# Side-chain replacements in a nanobody designed against a high-potential iron-sulfur protein

The target was high-potential iron-sulfur protein isozyme 2 from Ectothiorhodospiraceae.

Target sequence: MERLSEDDPAAQALEYRHDASSVQHPAYEEGQTCLNCLLYTDASAQDWGPCSVFPGKLVSANGWCTAWVAR

Starting nanobody, numbered sequentially along the chain: DVQLVESGGGLVQPGGSLRLSCAASGFTISDYDMGWFRQAPGKEREFIGAIIWSLGIIFYAVSVKGRFTISRDNSKNTLYLQMNSLRPEDTAVYYCAATRFFSMQPKYIDYWGQGTLVTVSS

A model of the two together, with the target as the first chain:
């Protein structure tokens, strides 16, 4: 499965970043990452894992997007 | 005046189906990110799924994926939740939500409906 590019149109629309520490979105709060997101479907995947928002792609476990929802 | 009104809740047996409606007034649903949440007795409000208005992308929590389907009818300004293969753990008050903020975190939801009760019990 390919890794999601930050330049992918869906990634840009949801302001996805590979590294949550670089996020400056008003809804972002420190500590929110794909790893602790409800939509990150494999909690054991510490580096790159599947996400319900981006089917067929792997997202960075340390990433974030505006669709983030607490597990 | 902005209003979201859910309907279609009720009592259903395990394995059954229900279709919830969320009729919106005061805004055009195609201009908003919209979603469904639920709250079971004694639990926190749980995200179910959403549609992102700018992309038309629909996504679901793992607990309901494959059983629930979100759709909308822009001509009726209504969001739907089709619930199939219902289980007792799906029992909850179901809420419709709308936001222009591009976040489905509860504190960034602009409008909530009043909720409709779904009971799954034999």
């Amino acid at each position: 499965m390919e890794r999601l590019s930050e330049d992918d149109p869906a990634a840009q629309a949801l302001e996805y970043r590979h590294d949550a520490s670089s996020v400056q979105h008003p809804a972002y709060e420190e500590g929110q990452t794909c790893l602790n997101c409800l939509l990150y479907t494999d909690a054991s995947a510490q580096d790159w894992g599947p996400c319900s928002v981006f089917p067929g792609k792997l997202v960075s476990a340390n990433g974030w997007c505006t669709a983030w929802v607490a597990r | 005046d902005v209003q979201l009104v859910e309907s279609g809740g009720g009592l259903v047996q395990p394995g059954g189906s229900l279709r919830l409606s969320c009729a919106a007034s005061g805004f055009t649903i195609s201009d908003y990110d919209m979603g469904w949440f639920r709250q079971a007795p004694g639990k926190e409000r749980e995200f179910i799924g959403a549609i992102i208005w700018s992309l038309g992308i629909i996504f679901y929590a793992v607990s309901v994926k494959g059983r629930f389907t979100i759709s909308r009818d822009n001509s009726k300004n209504t969001l739907y939740l089709q619930m199939n293969s219902l289980r007792p753990e799906d029992t909850a008050v179901y809420y419709c939500a709308a936001t222009r903020f591009f976040s489905m975190q509860p504190k960034y939801i602009d409008y909530w409906g009043q909720g409709t009760l779904v009971t799954v019990s034999s």

All structures and binding outcomes here were computational predictions, and none was measured.

## CDR2 and the hydrophobic surface around target L14 and V53

The first variant replaced F with K at position 59 of the binder, where the ring lay against target L39, V53 and A67. It was inferior by the score to the starting design, which remained the reference, meaning the best design so far. No reliable binding pose emerged. A likely reason was that this nonpolar patch offered nothing to compensate for burying a charge.

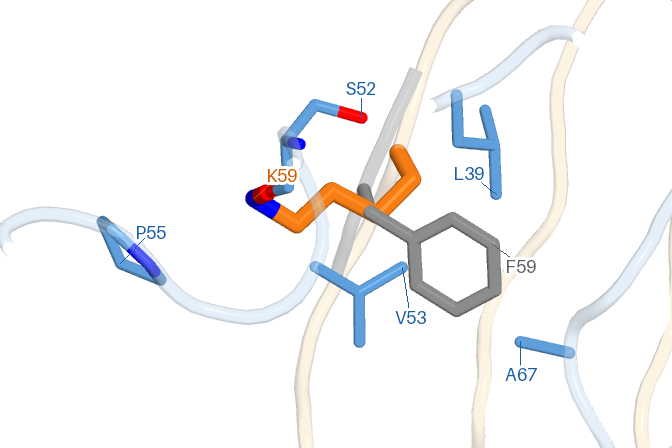
F to K at position 59 near target L39, V53 and A67, with the old side chain in gray, the new one in orange and target residues in blue. Only one of the repeated predictions is pictured each time, with dashes for its possible hydrogen bonds; the text follows the consensus of the predictions, so the two can differ.

F to M at position 59 put a flexible, nonpolar chain in place of the same ring. This too was inferior by the score, and the complex could not be modelled with confidence. Hydrophobicity alone was apparently insufficient, and the patch probably suited a broad, rigid ring.

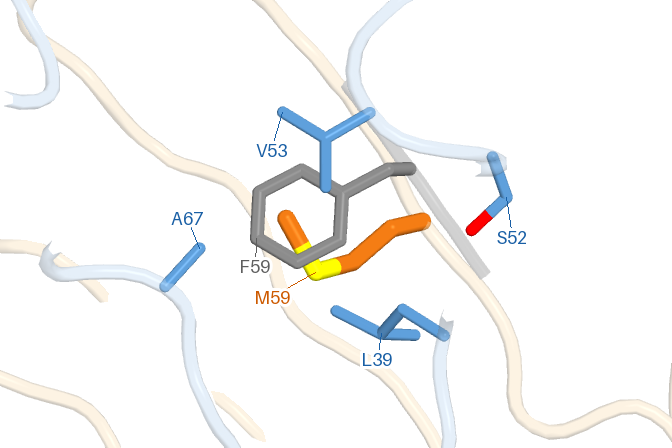
F to M at position 59, with target L39, S52, V53 and A67.

Next came I to F at position 52, where the binder's isoleucine rested on target L14. By the score, the variant was inferior. Its pose was too uncertain for contacts to explain why, although the ring may have fitted poorly among the neighbours it had in this design.

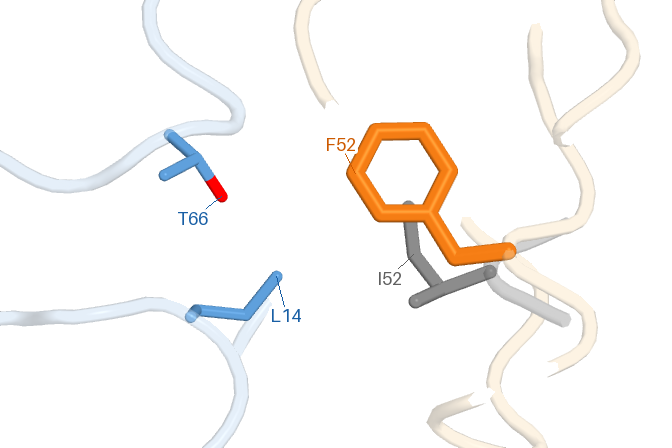
I to F at position 52, beside target L14 and T66.

One variant combined L to F at position 55 with S to G at position 103, in CDR3. The leucine had sat on target A10 and A13, while the serine only grazed target A27 and T66. The pair was about level with the reference by the score and was not kept. Binder F55 covered target P9 and A13, and G103 stayed marginally in touch with target T66. Binder F102 gained contact with target P26 but lost its backbone hydrogen bond to T66, so gains and losses may have cancelled.

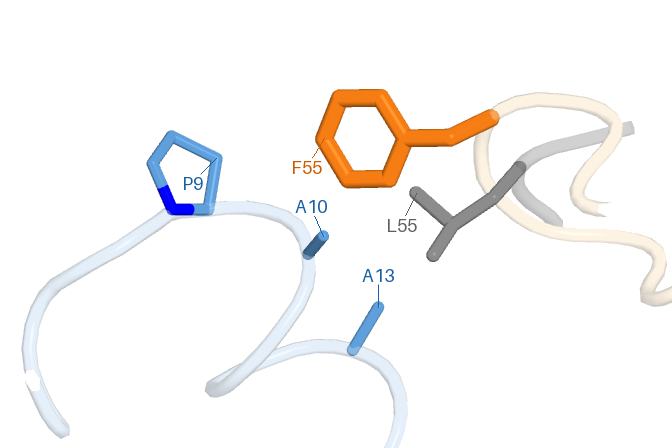
L to F at position 55, with target P9, A10 and A13.

## CDR3 and the target loop from H25 to Q32

Binder Q105 made hydrogen bonds to target Q32 and the backbone of A27, and leaned on target W68. Replacing Q with W at position 105 gave a variant that was inferior by the score. It had no dependable pose. A glutamine amide can both donate and accept hydrogen bonds, and the bulky indole probably could not reproduce that arrangement.

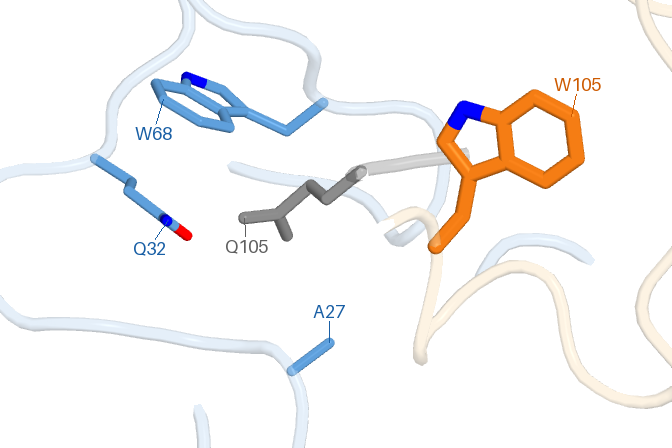
Q to W at position 105, overlaid on the earlier design's pose, with target A27, Q32 and W68.

K to R at position 107 altered the binder residue that formed a salt bridge with target E29. The score was essentially unchanged, and lysine stayed. Arginine preserved the bridge and added some packing against E29, suggesting that either positive side chain could do the job.

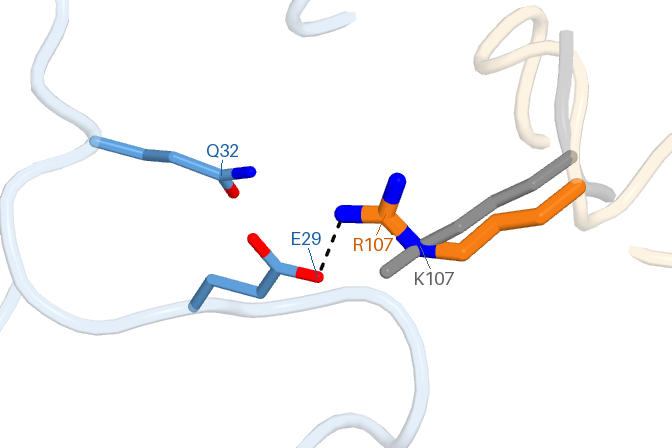
K to R at position 107, near target E29 and Q32.

Y to F at position 108 took the hydroxyl from a tyrosine that hydrogen-bonded to the backbone of target P26 and lay against A27. The variant was neither superior nor inferior by the score, so tyrosine was retained. Phenylalanine packed against both target residues, which implied that the hydrogen bond was worth little or that packing made up for it.

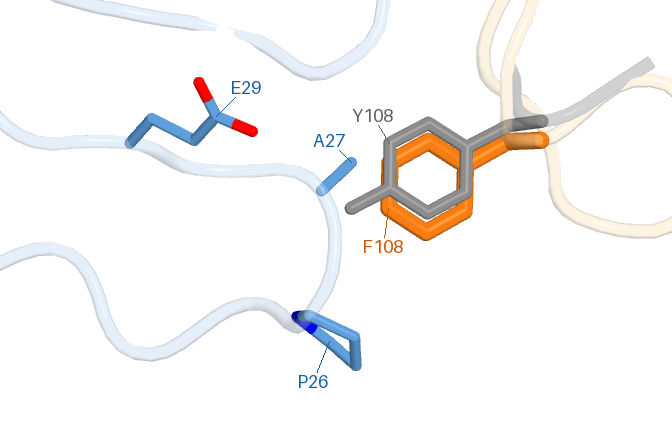
Y to F at position 108, with target P26, A27 and E29.

## Both binder loops, from the target helix to W68

In CDR2, I to M at position 57 replaced a residue that only brushed target A10 and V53. This variant was superior by the score and became the reference. Methionine reached target L14, while binder I52 lost its packing there and binder F102 lost its backbone hydrogen bond to target T66. The longer, unbranched chain plausibly settled onto the helix more easily than isoleucine could.

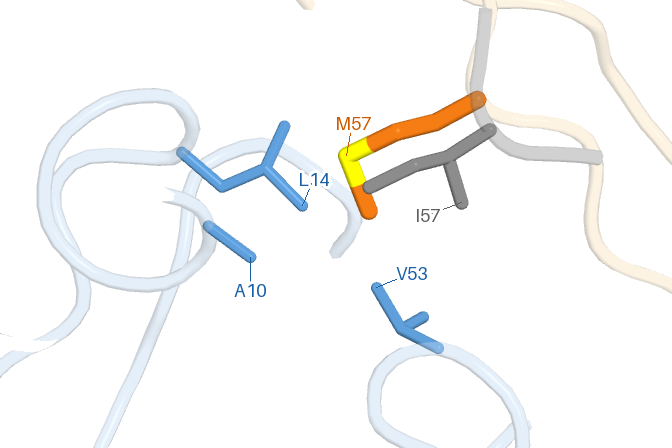
I to M at position 57, among target A10, L14 and V53.

With M57 in place, Q to Y at position 105 again changed the glutamine that engaged target A27, Q32 and W68. The result was far inferior by the score, with no trustworthy placement of the binder. As with tryptophan, a large ring seemed a poor substitute for a slender amide, even when it carried a polar group.

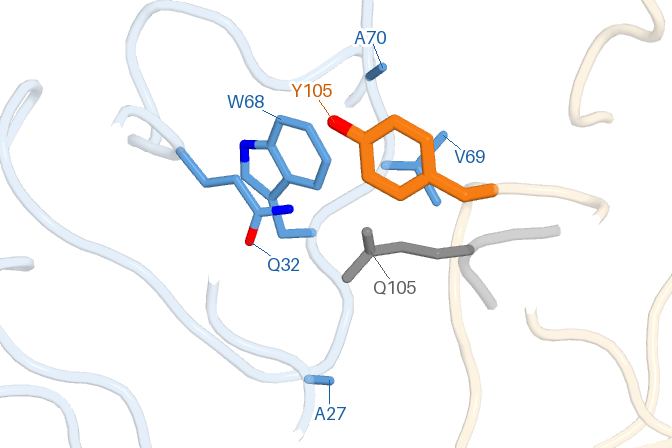
Q to Y at position 105, superimposed on the earlier design's pose, with target A27, Q32 and W68.

F to H at position 102 involved a CDR3 ring that made only glancing contact with target A13, H25 and T66. By the score it was far superior, and H102 joined M57 in the reference. Histidine itself merely skimmed target H25 and T66. In CDR2, binder I52 regained target L14, M57 picked up target F54, and L55 exchanged target L14 for P9. A smaller, more polar ring may have let both loops seat better, but its own contacts did not explain so large a gain.

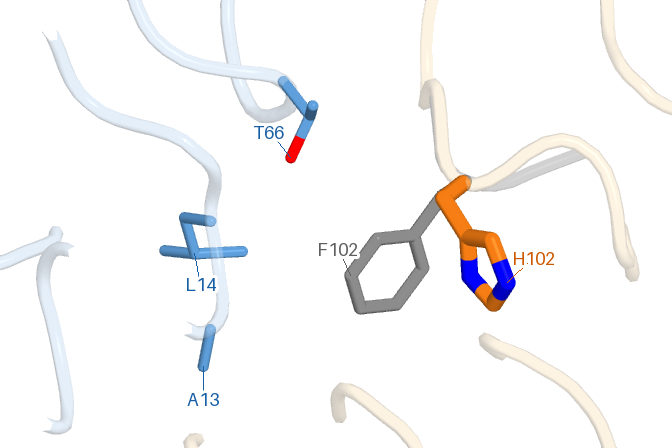
F to H at position 102, with target A13, L14 and T66.

Another variant paired M to F at position 57 with F to Q at position 101. The methionine had contacted target A10, L14 and F54, and the phenylalanine had covered target P26 and A27. The combination proved far inferior by the score. Binder F57 held on to target A10 and L14 and traded F54 for V53, whereas Q101 hardly reached target H25. Binder L55 also left target P9. Lost nonpolar cover over P26 was a plausible cause, though neither replacement was tested alone.

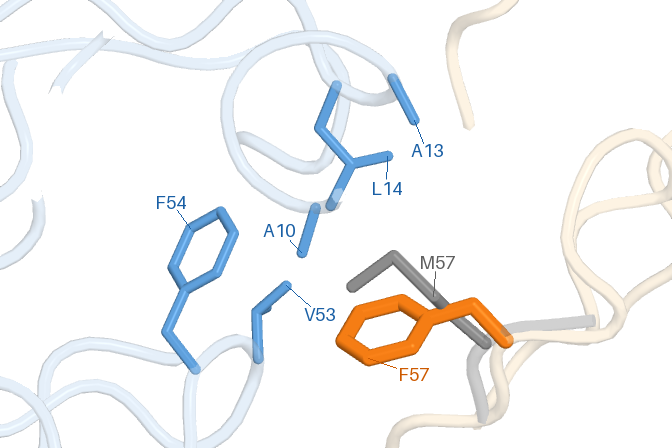
M to F at position 57, with target A10, L14, V53 and F54.

S to L at position 54, where the serine lightly touched target A13, was tried together with Q to Y at position 105, the partner of target A27, Q32 and W68. This variant was far inferior by the score and yielded no reliable pose. The tyrosine had already been costly by itself and could have accounted for the drop, leaving the leucine's effect unknown.

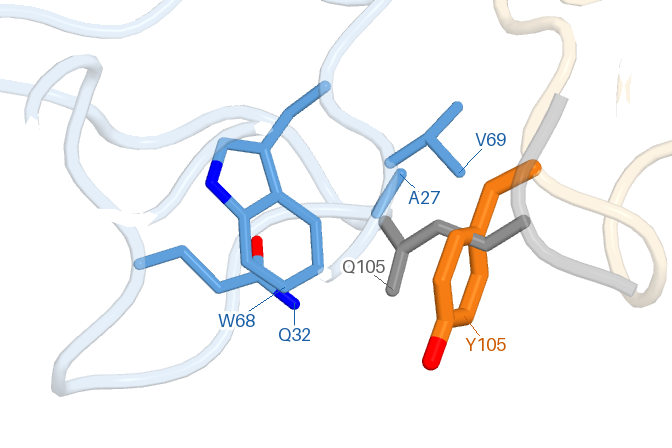
Q to Y at position 105, with target A27, Q32, W68 and V69.

L to W at position 55 enlarged a side chain resting on target P9 and A13. The variant came out inferior by the score. Tryptophan met the same target residues, while binder M57 lost contact with target F54. The extra bulk seemed to find no new partner and may have disturbed the neighbouring packing.

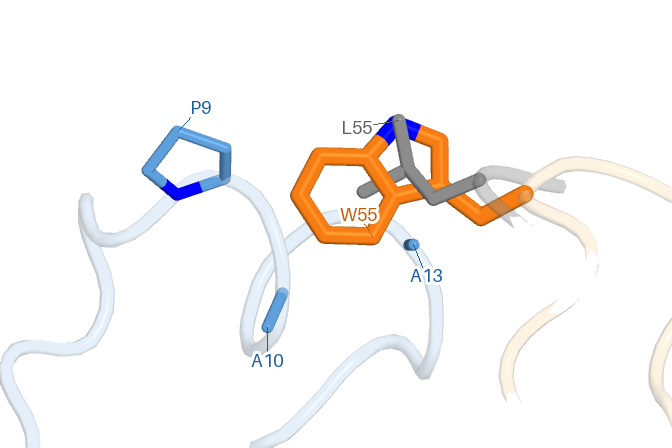
L to W at position 55, beside target P9, A10 and A13.

## Contacts around target P26, V69 and L14

F to K at position 101 was combined with M to S at position 104. In the reference, the ring lay on target P26 and A27, and the methionine just reached target T66 and V69. By the score, the pair was far inferior. No confident complex was predicted. Both replacements made nonpolar positions polar, which probably cost packing, but their shares could not be separated.

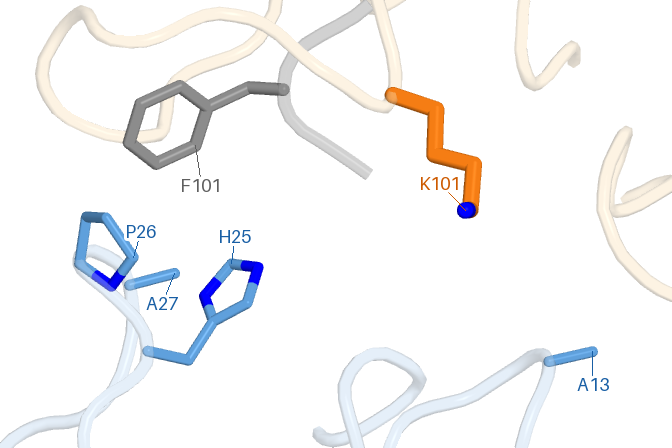
F to K at position 101, laid onto the earlier design's pose, with target H25, P26 and A27.

The next variant carried M to L at position 104, at the fringe of target T66 and V69, and Y to L at position 108, where the ring sat on target A27. It was far inferior by the score. Binder L104 packed against target V69, L108 kept the A27 contact, and H102 gained a backbone hydrogen bond to target T66. However, binder L55 lost target P9, and binder Y60 lost a backbone hydrogen bond to target S52. These distant losses suggested a shift of the whole binder, which either replacement might have caused.

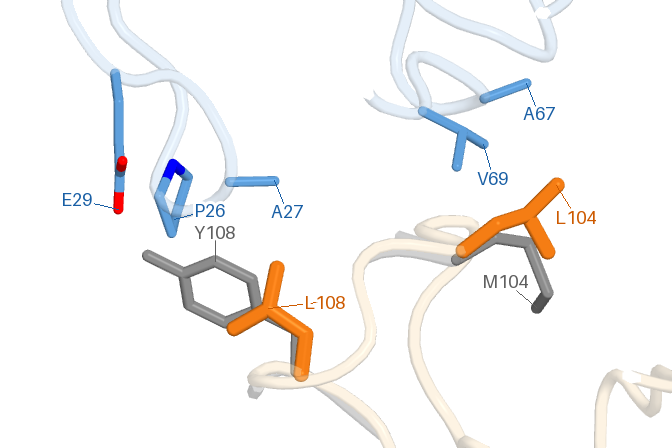
Y to L at position 108 and M to L at position 104, with target P26, A27 and V69.

F to L at position 101 and M to F at position 104 together changed the ring over target P26 and A27 and the chain bordering target T66 and V69. The variant was superior by the score, and both replacements entered the reference. Binder L101 still packed against target P26 and made a backbone hydrogen bond to H25, while F104 remained peripheral. Binder H102 gained a backbone hydrogen bond to target T66, and Y108 a hydrogen bond to target E29. CDR3 may have settled into better polar contacts while both positions stayed hydrophobic, an effect attributable only to the pair.

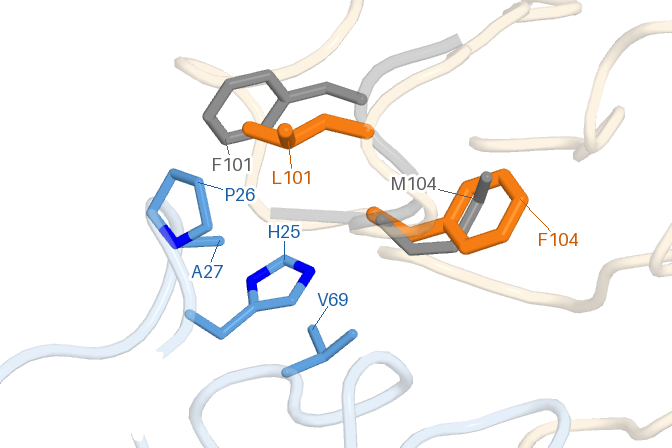
F to L at position 101 and M to F at position 104, with target H25, P26, A27 and V69.

On that reference, I to Y at position 52 replaced the isoleucine lying against target L14. The two designs were comparable by the score, and isoleucine was kept. Tyrosine maintained the L14 contact and also reached target A67. A ring could evidently be accommodated, so the earlier result with phenylalanine may have reflected the missing hydroxyl or the different surrounding residues.

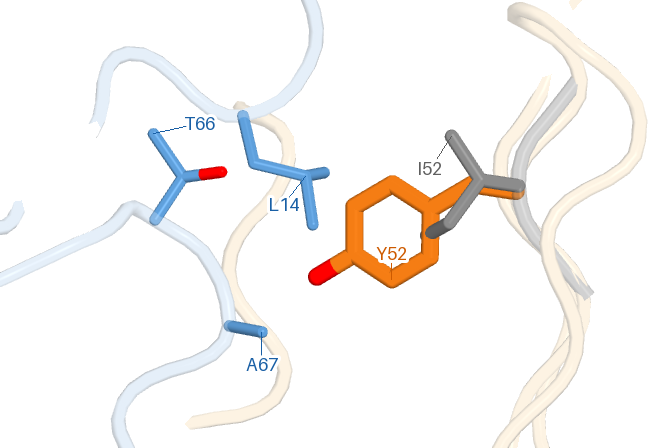
I to Y at position 52, with target L14, T66 and A67.

M to V at position 57 came with Y to R at position 108. The methionine had spanned target A10, L14 and F54, and the tyrosine had touched target A27 and hydrogen-bonded to E29. The outcome was far inferior by the score. Binder R108 kept the A27 contact, formed a salt bridge with target E29 and hydrogen-bonded to the backbone of P26, but V57 only grazed target V53. Binder L55 and F59 gained some packing, while Y60 lost its bond to target S52 and L101 lost its hold on target H25 and P26. The short valine probably left the hydrophobic patch underfilled, although arginine could also have displaced CDR3.

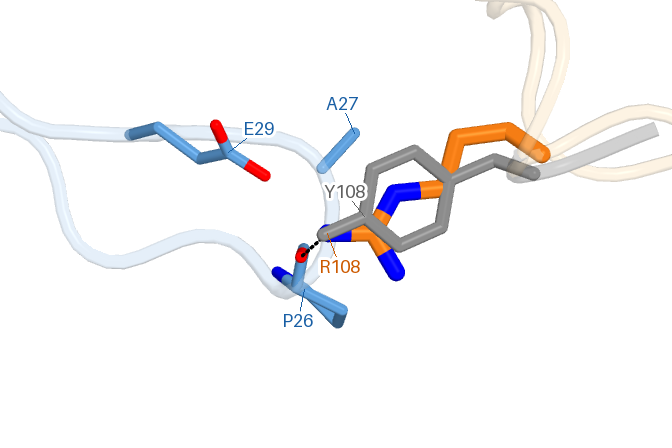
Y to R at position 108, near target P26, A27 and E29.

F to D at position 104 changed a residue with only faint contact to target T66 and V69. This variant was far inferior by the score, and its pose was unreliable. Even light contact may have placed the charge too near nonpolar V69, or the ring may have been supporting the shape of CDR3.

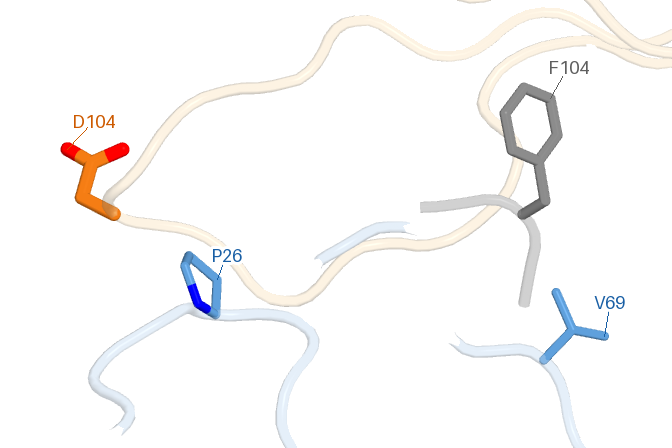
F to D at position 104, overlaid on the earlier design's pose, with target P26 and V69.

## The whole interface

The best design carried I to M at position 57, F to L at position 101, F to H at position 102 and M to F at position 104. It was far superior to the start by the score, and its interface was predicted with confidence.

Final sequence: DVQLVESGGGLVQPGGSLRLSCAASGFTISDYDMGWFRQAPGKEREFIGAIIWSLGMIFYAVSVKGRFTISRDNSKNTLYLQMNSLRPEDTAVYYCAATRLHSFQPKYIDYWGQGTLVTVSS

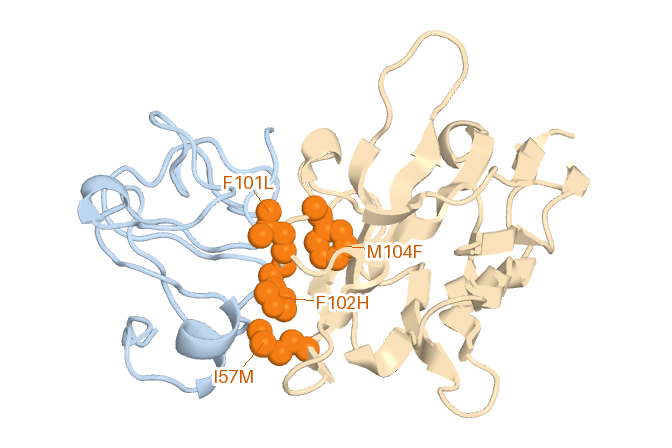
The final complex, with the target in pale blue, the binder in pale orange and side chains that differ from the start as orange spheres.

On the target's nonpolar surface, the predictions favored hydrophobic side chains of particular shapes. These were a ring at binder position 59 over target L39, V53 and A67, a long flexible methionine at 57 across target A10, L14 and F54, and isoleucine at 52 and leucine at 55 against the helix. Tyrosine at 52 was tolerated. Binder framework residues F47, Y60 and V62 also made contact, but were never varied.

Along the target's loops, the predictions favored glutamine at binder position 105 for its hydrogen bonds, lysine or arginine at 107 opposite target E29, and tyrosine or phenylalanine at 108. Histidine was strongly preferred to phenylalanine at 102, and leucine at 101 with phenylalanine at 104 was the best pairing tried.

For predicted binding, the things to avoid were lysine or methionine at 59, aromatic rings at 105, tryptophan at 55 and aspartate at 104. Polar residues at 101, valine or phenylalanine at 57 and nonaromatic residues at 108 also appeared in far inferior variants, but only alongside a second replacement, so the case against them was less certain.